The target is ADP-ribosylation factor, a eukaryotic protein.

Target sequence: MGITQSSLWDFFVSKLVGTKERRIVMVGLDAAGKTTILYKLKLGENVITIPTIGFNVERVDYKNISFTIWDIGGQDKIRSLWRHYYQNTNAIIFVVDSADVSRLDLARDELHKLLREDELRDSALLVFANKQDLPTAVSAAEVTDKMGLYQLRPQRPWYIQSCCATTGDGLYEGLDWLSTTLNKMK

Starting minibinder sequence: SKEERKKFYKDLKEFAERSARDLNEGMDPDEVYEEAKKFAKKYKKFGISVQDVLLIVITAYLKNQ

Modelled complex:
């Protein structure tokens, strides 16, 4: 017997009900497992999907939480639009493919570029070290090192969680940390 | 209604494609942001935020790079 997708999302939201509005952005390289996490959270019924436009844009609004998912990269000449996009973002969830070792340096570079944005200075960071079920996956400790997480500003709340999105393992623990952390933030 | 939602999707697609072209032609991104705010306000009843519109514009821009 496994945890249903709705029970994970309902648990996370229940810890935040009655708080101020929360904007959460889930990002990561393509194929890191972001969509699988979305399905595991049972967000399909609340997703605003725009299939006729051909974009991979998924947003979920439930109670006081707004949740958006997109692939990170290509932040070149339109930095001003990215800044406007990130306004009022409370948390970043960064999803890492722990088995895609050859791209960890790229993921690190993209993460640190993102976190340098002034609009994200006070955001909490949750890193999902995903795909820990694969034999080629490096540990969360190695992901922590390769992503340079100990080099983040001391004031930024951050946490890394090993997970397997296809089974849901680790998702509750990561979201529990995030909800607790968001409740401590003003 | 179904017809209003179909028009919304069509208008959103056209706005994103037009905004992406404007950005490629050197339009100030802050002006694109102001237009995105107007679009989000016009279609607020469909639950779209200005951040959603911006994400779709940015996605359209990046697909053409």
């Amino acid at each position: 017997m496994g945890i249903t997708q709705s029970s994970l999302w309902d648990f996370f939201v229940s810890k935040l009900v009655g708080t101020k509005e929360r904007r959460i952005v889930m990002v990561g390289l393509d194929a890191a497992g972001k969509t699988t996490i979305l399905y595991k959270l049972k967000l399909g019924e609340n997703v605003i999907t725009i299939p006729t436009i051909g974009f991979n844009v998924e947003r979920v609004d439930y109670k006081n939480i707004s949740f958006t998912i997109w692939d990170i990269g290509g932040q070149d000449k339109i930095r001003s639009l990215w800044r406007h996009y990130y306004q009022n973002t409370n948390a970043i969830i960064f999803v890492v493919d722990s088995a895609d070792v050859s791209r960890l340096d790229l993921a690190r570079d993209e993460l640190h570029k993102l976190l340098r944005e002034d609009e994200l200075r006070d955001s909490a960071l949750l890193v999902f070290a995903n795909k820990q079920d694969l034999p080629t996956a490096v540990s969360a400790a190695e992901v922590t090192d390769k992503m340079g997480l100990y080099q983040l500003r001391p004031q930024r709340p951050w946490y890394i969680q090993s997970c397997c999105a296809t089974t849901g393992d680790g998702l509750y623990e990561g979201l529990d940390w995030l909800s607790t952390t968001l409740n401590k933030m003003k | 209604s179904k017809e209003e939602r179909k028009k919304f999707y069509k208008d959103l697609k056209e706005f994103a494609e037009r905004s992406a072209r404007d950005l490629n032609e050197g339009m100030d991104p802050d002006e694109v942001y102001e237009e995105a705010k107007k679009f989000a306000k016009k279609y607020k009843k469909f639950g779209i935020s200005v951040q959603d519109v911006l994400l779709i514009v940015i996605t359209a821009y990046l697909k053409n790079q």

Every structure and effect described here comes from computational prediction, not from measurement.

## Round 1: Y9N and L55W

Binder Y9, in the first helix, touches target I50. Binder L55, in the third, rests against target V57, T68 and Y85. In the Y9N/L55W variant, the predicted hold on the target is about the same, so the starting design remains the current lead.

N9 meets target P51 instead, while W55 keeps leucine's partners and adds target E58 and R59. The site apparently has room for a larger side chain, though the pair brings no net benefit.

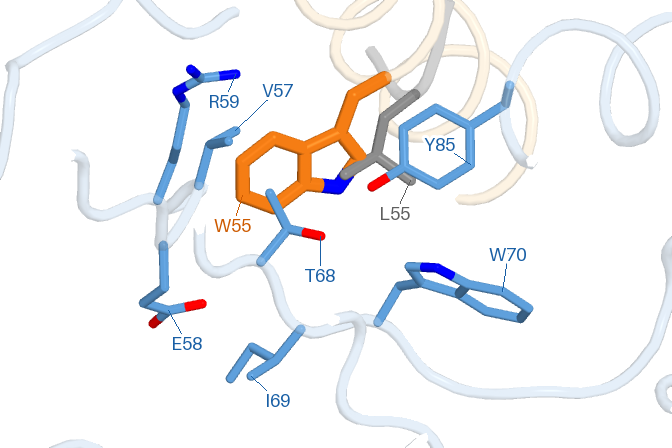
L55W near target V57, R59, T68 and Y85, with the old side chain gray, the new one orange and target residues blue. Each close-up shows one of several predicted models, with close polar atoms joined by dashes; some don't hold up in repeat predictions, and the text doesn't count them.

## Round 2: P29E and L54Y

Binder P29, in the second helix, lies against target L81, and binder L54, in the third, against target H84. In silico, P29E with L54Y should lower affinity, and both are dropped.

E29 only grazes the target, while Y54 hydrogen-bonds to the backbone of target L81. The binder shifts, gaining some contacts but losing others with target I50, I78 and L81. A new hydrogen bond may not repay disturbed hydrophobic packing.

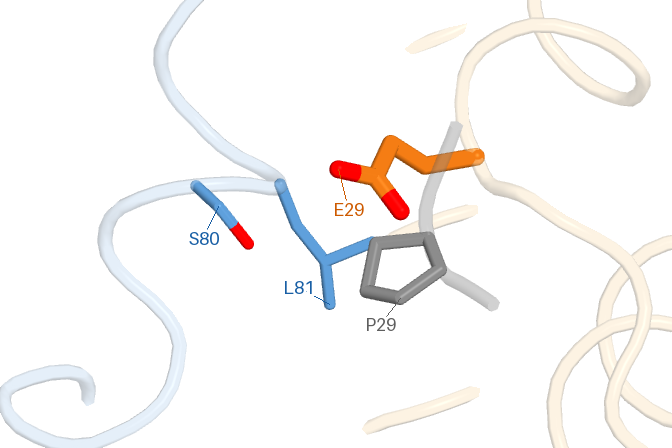
P29E beside target S80 and L81.

## Round 3: P29A and L54F

The same binder residues, facing target L81 and H84, now become alanine and phenylalanine. The P29A/L54F variant's predicted affinity decreases, so the current lead stands.

A29 touches target S80 and L81, F54 touches target L81 and H84, and backbone hydrogen bonds form with target K77. However, binder L23 and Y61 lose target I78, and binder V32 loses target L81. Either a ring at 54 or the missing proline could be unsettling this patch.

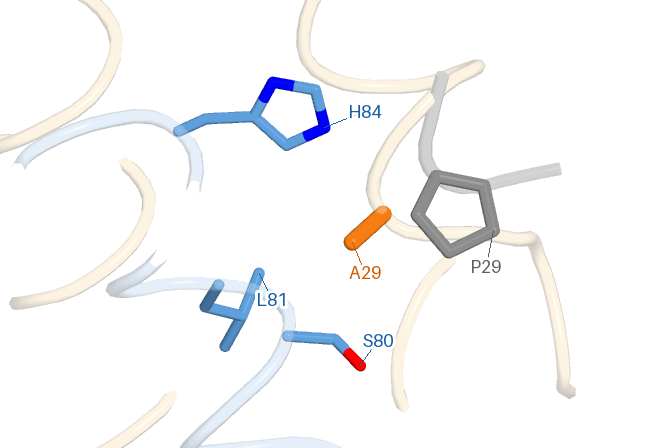
P29A with target S80, L81 and H84.

## Round 4: I56A and A60S

In the third helix, binder I56 contacts target I50, F55 and V57, and binder A60 contacts target F55. I56A with A60S renders the binder neither more nor less potent in the prediction, and the pair is not kept.

Neither new residue contacts the target consistently, and other contacts with target I50, I53 and F55 disappear. This hydrophobic patch seems to contribute less than its appearance suggests.

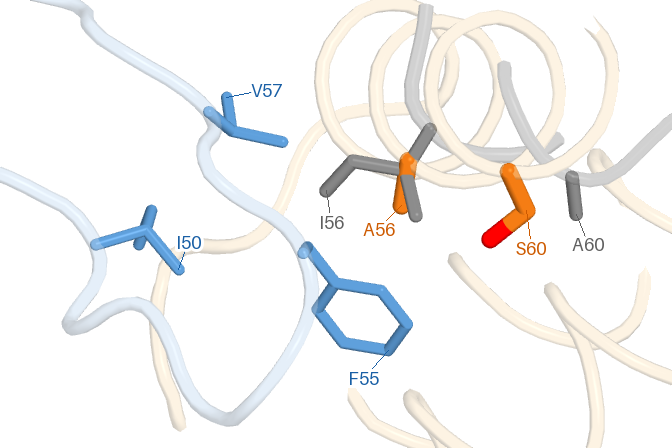
I56A and A60S opposite target I50, F55 and V57.

## Round 5: Y33E and L62F

Binder Y33, in the second helix, leans on target H84, while binder L62, in the third, just brushes target W82. With Y33E and L62F installed, the design is expected to be an inferior binder and is set aside.

No reliable bound structure emerges, so contacts cannot explain the result. Losing the ring beside target H84 and adding bulk at 62 are both plausible causes.

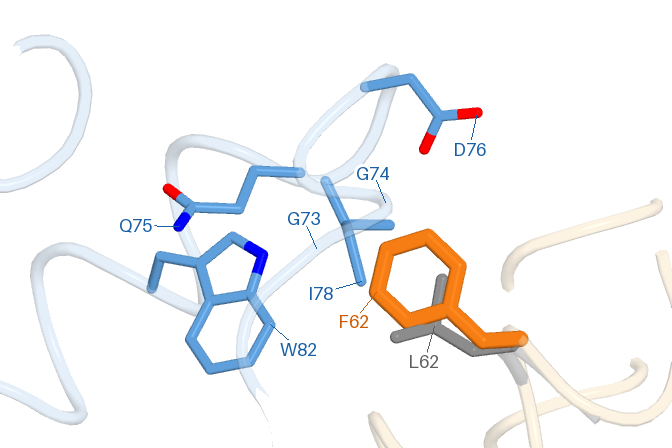
L62F, laid onto the earlier design's pose, near target Q75, I78 and W82.

## Round 6: Y33F and S49L

Binder Y33 again gives up its place against target H84, and binder S49, a loop residue, only skims target R59. The Y33F/S49L mutant should bind about as avidly as the current lead, which stays.

F33 preserves the contact with target H84, suggesting that tyrosine's hydroxyl is dispensable. L49 settles against target R59, while binder Y9 and I56 lose target I50.

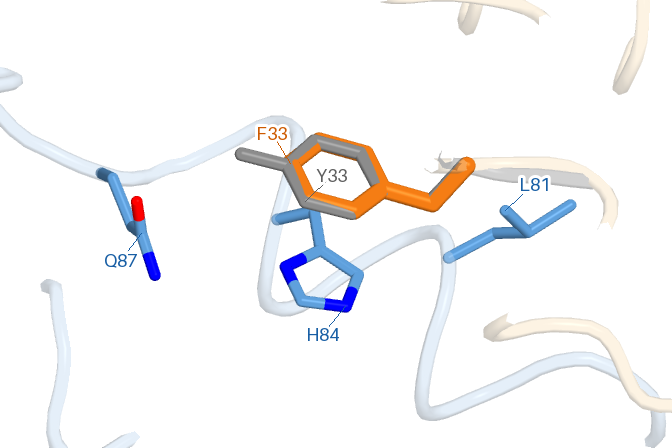
Y33F near target L81, H84 and Q87.

## Round 7: P29M and L62E

Binder P29 sits against target L81, and binder L62 lies at the edge of target W82. In the P29M/L62E variant, the modelled hold on the target is weaker, and neither mutation is retained.

M29 trades target L81 for K77, I78 and S80, and binder L23 loses target I78. E62 meets target W70. Methionine may displace its neighbour, and a carboxylate probably suits these hydrophobic surroundings poorly.

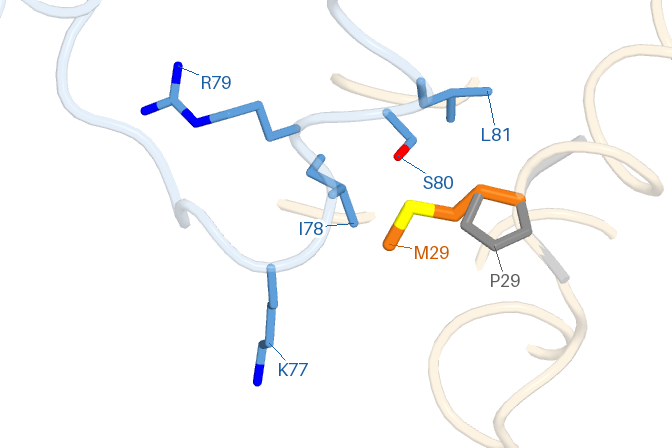
P29M alongside target K77, I78, S80 and L81.

## Round 8: D30E and Q51R

Binder D30, in the second helix, hydrogen-bonds to target H84. Binder Q51, in the third, touches target Y85. In silico, D30E with Q51R should raise affinity, and this variant becomes the current lead.

E30 lies against target H84 and hydrogen-bonds to both it and target S80. R51 runs along target R23 and Y85, hydrogen-bonding to target S66 and the Y85 backbone. The longer side chains probably reach polar partners well enough to offset the like charge of target R23, although their separate contributions are unknown.

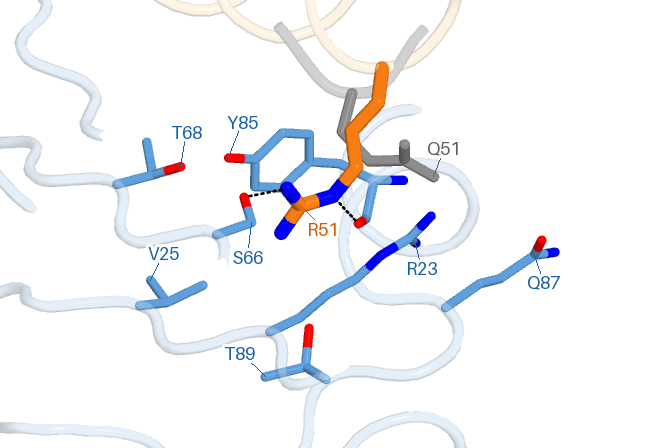
Q51R among target R23, S66 and Y85.

## Round 9: Y33N and D52K

Binder Y33 contacts target H84, and binder D52, in the third helix, forms a salt bridge with target R59. The Y33N/D52K variant's computed affinity decreases, so it is discarded.

N33 hydrogen-bonds to target H84, but binder E30 loses its bond to target S80. K52 pairs with target D61 while placing a positive charge beside target R59. That repulsion, the lost ring, or both may outweigh the new bonds.

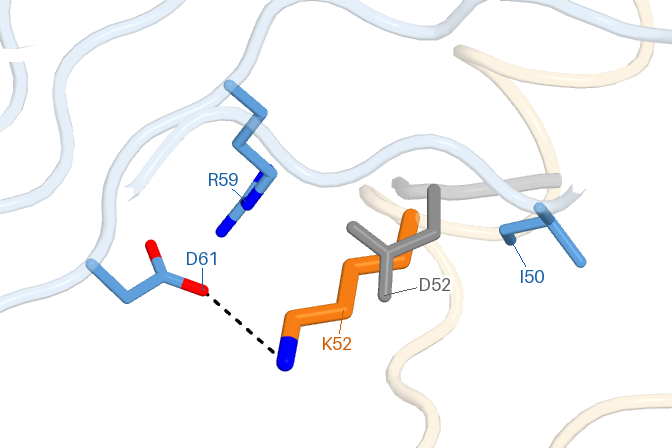
D52K near target I50, R59 and D61.

## Round 10: Y33Q and A60L

Binder Y33 rests on target H84, and binder A60 on target F55. Y33Q with A60L renders the binder far less potent in the prediction, leaving the current lead in place.

The complex cannot be modelled with confidence, so any reason is tentative. Glutamine removes the ring at 33, and leucine may crowd a position that tolerated the small serine.

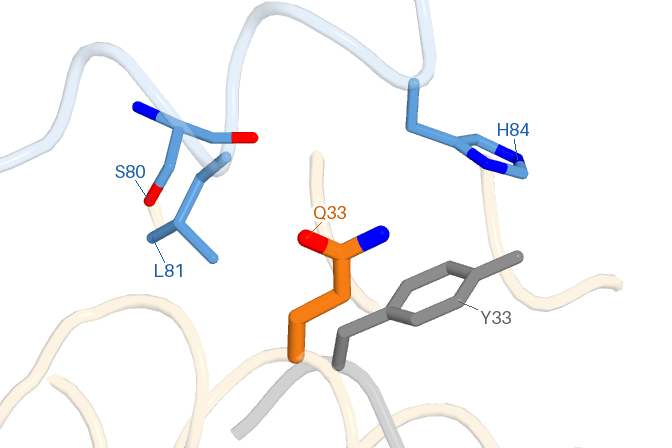
Y33Q facing target S80, L81 and H84.

## Round 11: Y33L and T59L

Binder Y33 touches target H84, while binder T59, in the third helix, now touches target V57. With Y33L and T59L installed, the design is predicted to be a much inferior binder and is not adopted.

Both leucines keep those partners, yet binder E30 loses its hydrogen bonds to target S80 and H84, and binder R51 its bond to target S66. Extra bulk at 59 or a poorer fit at 33 may pull the polar contacts out of register.

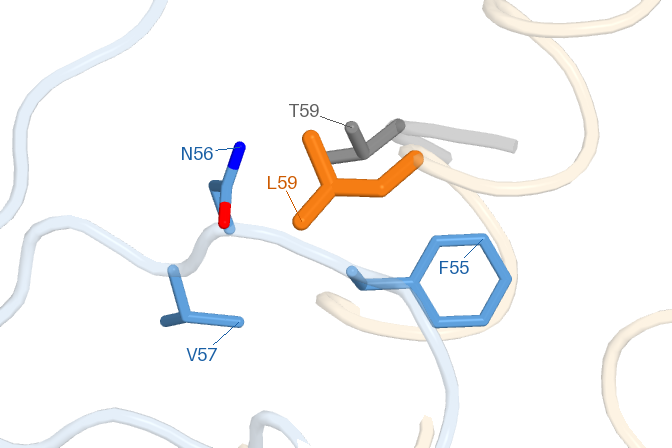
T59L next to target F55, N56 and V57.

## Round 12: L23I and I56S

Binder L23, in the first helix, contacts target I78 and L81. Binder I56 contacts target I50, I53 and F55. The L23I/I56S mutant should bind more avidly than the current lead, and it takes over.

I23 keeps only target I78, S56 faintly touches target I50 and P51, and binder K13 loses target I53. Meanwhile, binder L62 gains target I78. The helix may seat differently, but the contacts do not clearly explain the gain. Since alanine at 56 brought none in round 4, smallness alone seems insufficient.

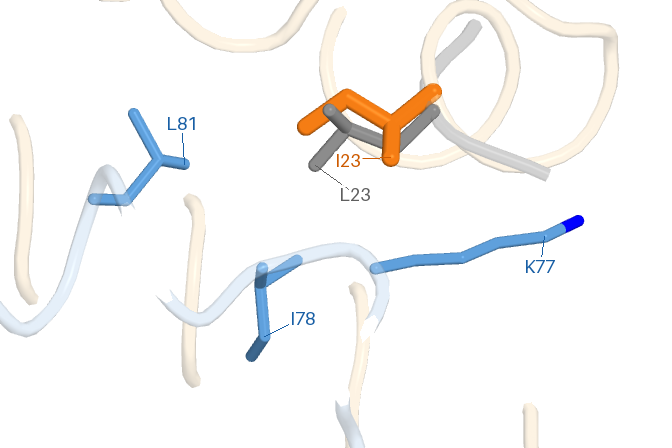
L23I with target K77, I78 and L81.

## Round 13: K13V and L62M

Binder K13, in the first helix, now has no consistent partner, while binder L62 nestles against target Q75 and I78. In the K13V/L62M variant, the predicted hold is weaker, and the current lead is unchanged.

V13 picks up target G54, and M62 retains target Q75 but loses I78. Leucine's compact, branched shape may fit best here, consistent with the phenylalanine and glutamate variants.

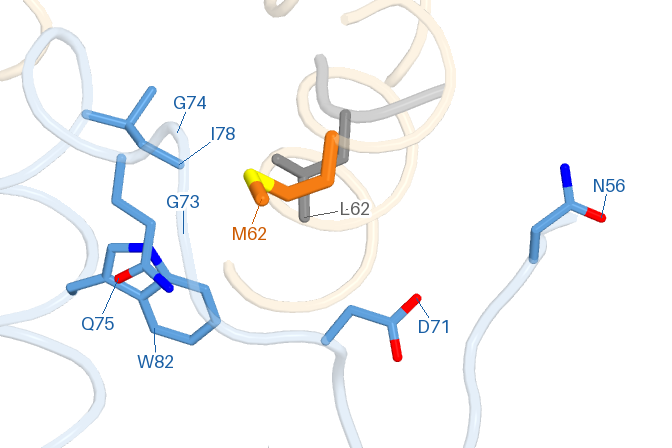
L62M near target Q75, I78 and W82.

## Round 14: A16Y and R51N

Binder A16, in the first helix, makes no lasting target contact. Binder R51 touches target R23 and Y85 and hydrogen-bonds to target S66 and the Y85 backbone. In silico, A16Y with R51N should lower affinity sharply, so both are dropped.

Y16 reaches target I53 and F55, but N51 merely touches target Y85, without either hydrogen bond. Binder L55 also loses target R59, and binder L62 loses target Q75. Asparagine is probably too short to replace arginine, though the tyrosine may contribute to the loss.

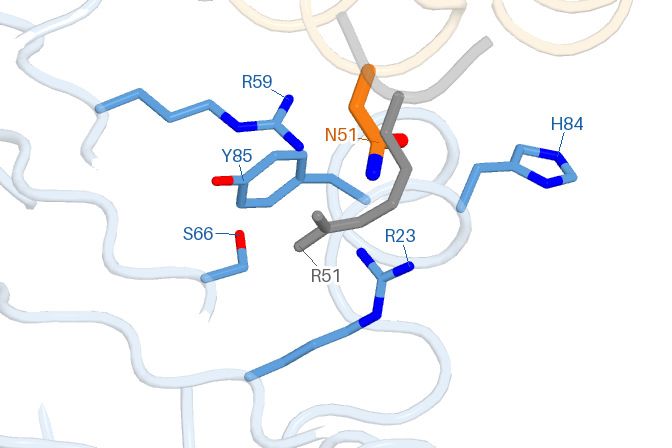
R51N among target R23, S66 and Y85.

## Round 15: E17K and R51V

Binder E17, in the first helix, has no regular target partner, while binder R51 bonds to target S66 and the Y85 backbone. The E17K/R51V variant's predicted affinity decreases greatly, and the current lead stays.

K17 likewise finds no partner. V51 still touches target R23 and Y85, but its side chain cannot hydrogen-bond. Binder K13 regains target I53, and binder L62 loses target I78. Alongside round 14, this suggests that arginine's reach and hydrogen bonds matter more than the nearby positive charges.

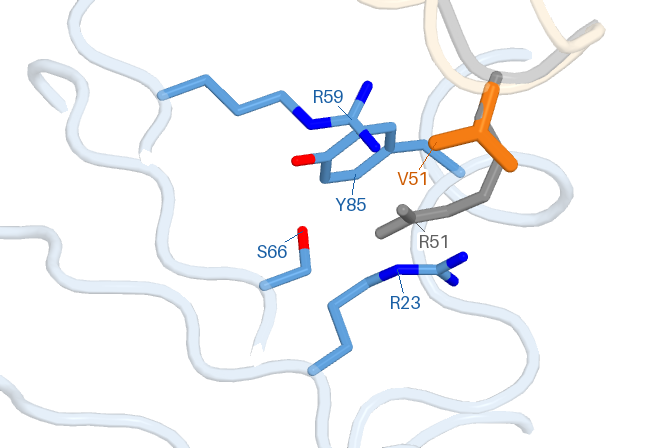
R51V with target R23, R59, S66 and Y85.

## Round 16: E30F and L55F

Binder E30 hydrogen-bonds to target H84, and binder L55 is surrounded by target V57, R59, T68, W82 and Y85. E30F with L55F renders the binder far less potent in the prediction, and the pair is rejected.

There is no dependable bound structure to inspect. Because tryptophan was tolerated at 55 in the starting design, suspicion falls more on losing glutamate at 30, but neither mutation is tested alone.

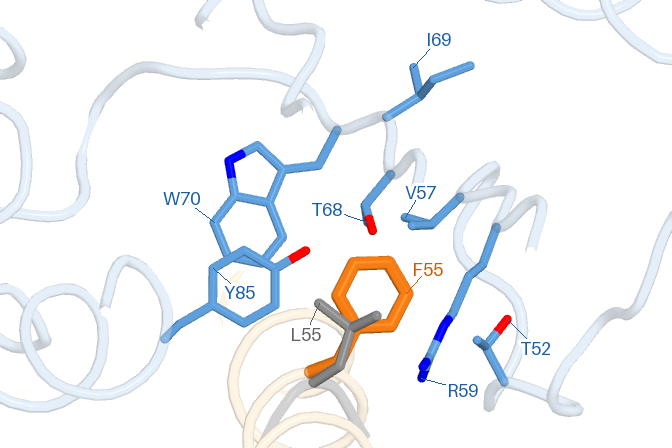
L55F near target V57, R59, T68 and Y85.

## Round 17: K44A and T59A

Binder K44, in the second helix, does not steadily touch the target, while binder T59 meets target V57. With K44A and T59A installed, the design is predicted to be a superior binder and becomes the current lead.

A44 remains out of contact, and A59 still meets target V57. A small residue at 59 may let the helix sit closer, which fits the leucine result in round 11. Alanine also favors helices, so K44A could help indirectly.

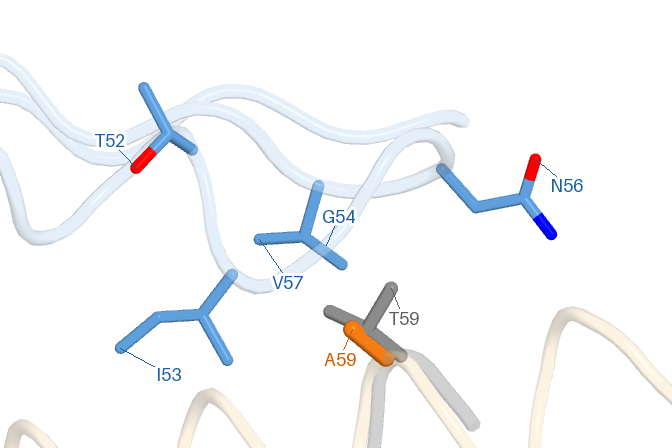
T59A beside target G54, N56 and V57.

## What the target wants

The best design comes from round 17 and carries L23I, D30E, K44A, Q51R, I56S and T59A. It is predicted to bind far better than the start, with a confidently modelled interface.

Final sequence: SKEERKKFYKDLKEFAERSARDINEGMDPEEVYEEAKKFAKKYAKFGISVRDVLLSVIAAYLKNQ

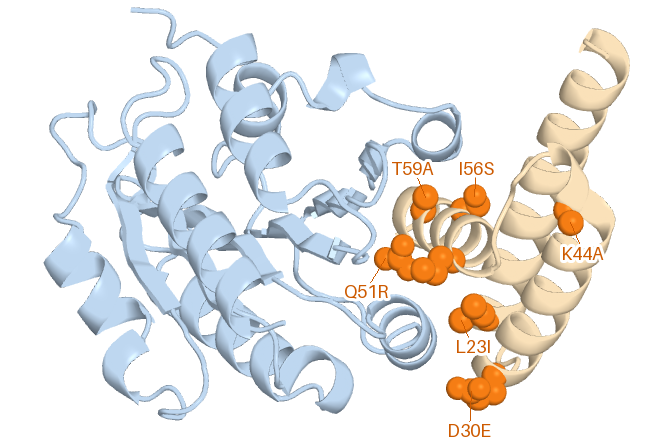
The whole final complex, with the target pale blue, the binder pale orange and side chains that differ from the start as orange spheres.

The predictions favor a hydrophobic core along the binder's third helix. Binder L55 sits among target V57, T68, W82 and Y85, binder I58 meets target I78, L81 and W82, and binder L62 meets target Q75 and I78, which binder I23 also touches. Small residues are favored at binder positions 56, 59 and 60.

Around that core, the predictions favor long polar side chains: binder R51 bonding to the backbone of target Y85, and binder E30 to target H84. They also favor an acid at binder 52 opposite target R59, an aromatic ring at binder 33 against target H84, and proline at binder 29 against target L81.

The changes to avoid are shortening R51, reversing the charge at 52, replacing P29, E30 or L62, removing the ring at 33, and adding bulk at 54, 59 or 60. Every round pairs two mutations, so these preferences remain inferences about individual positions.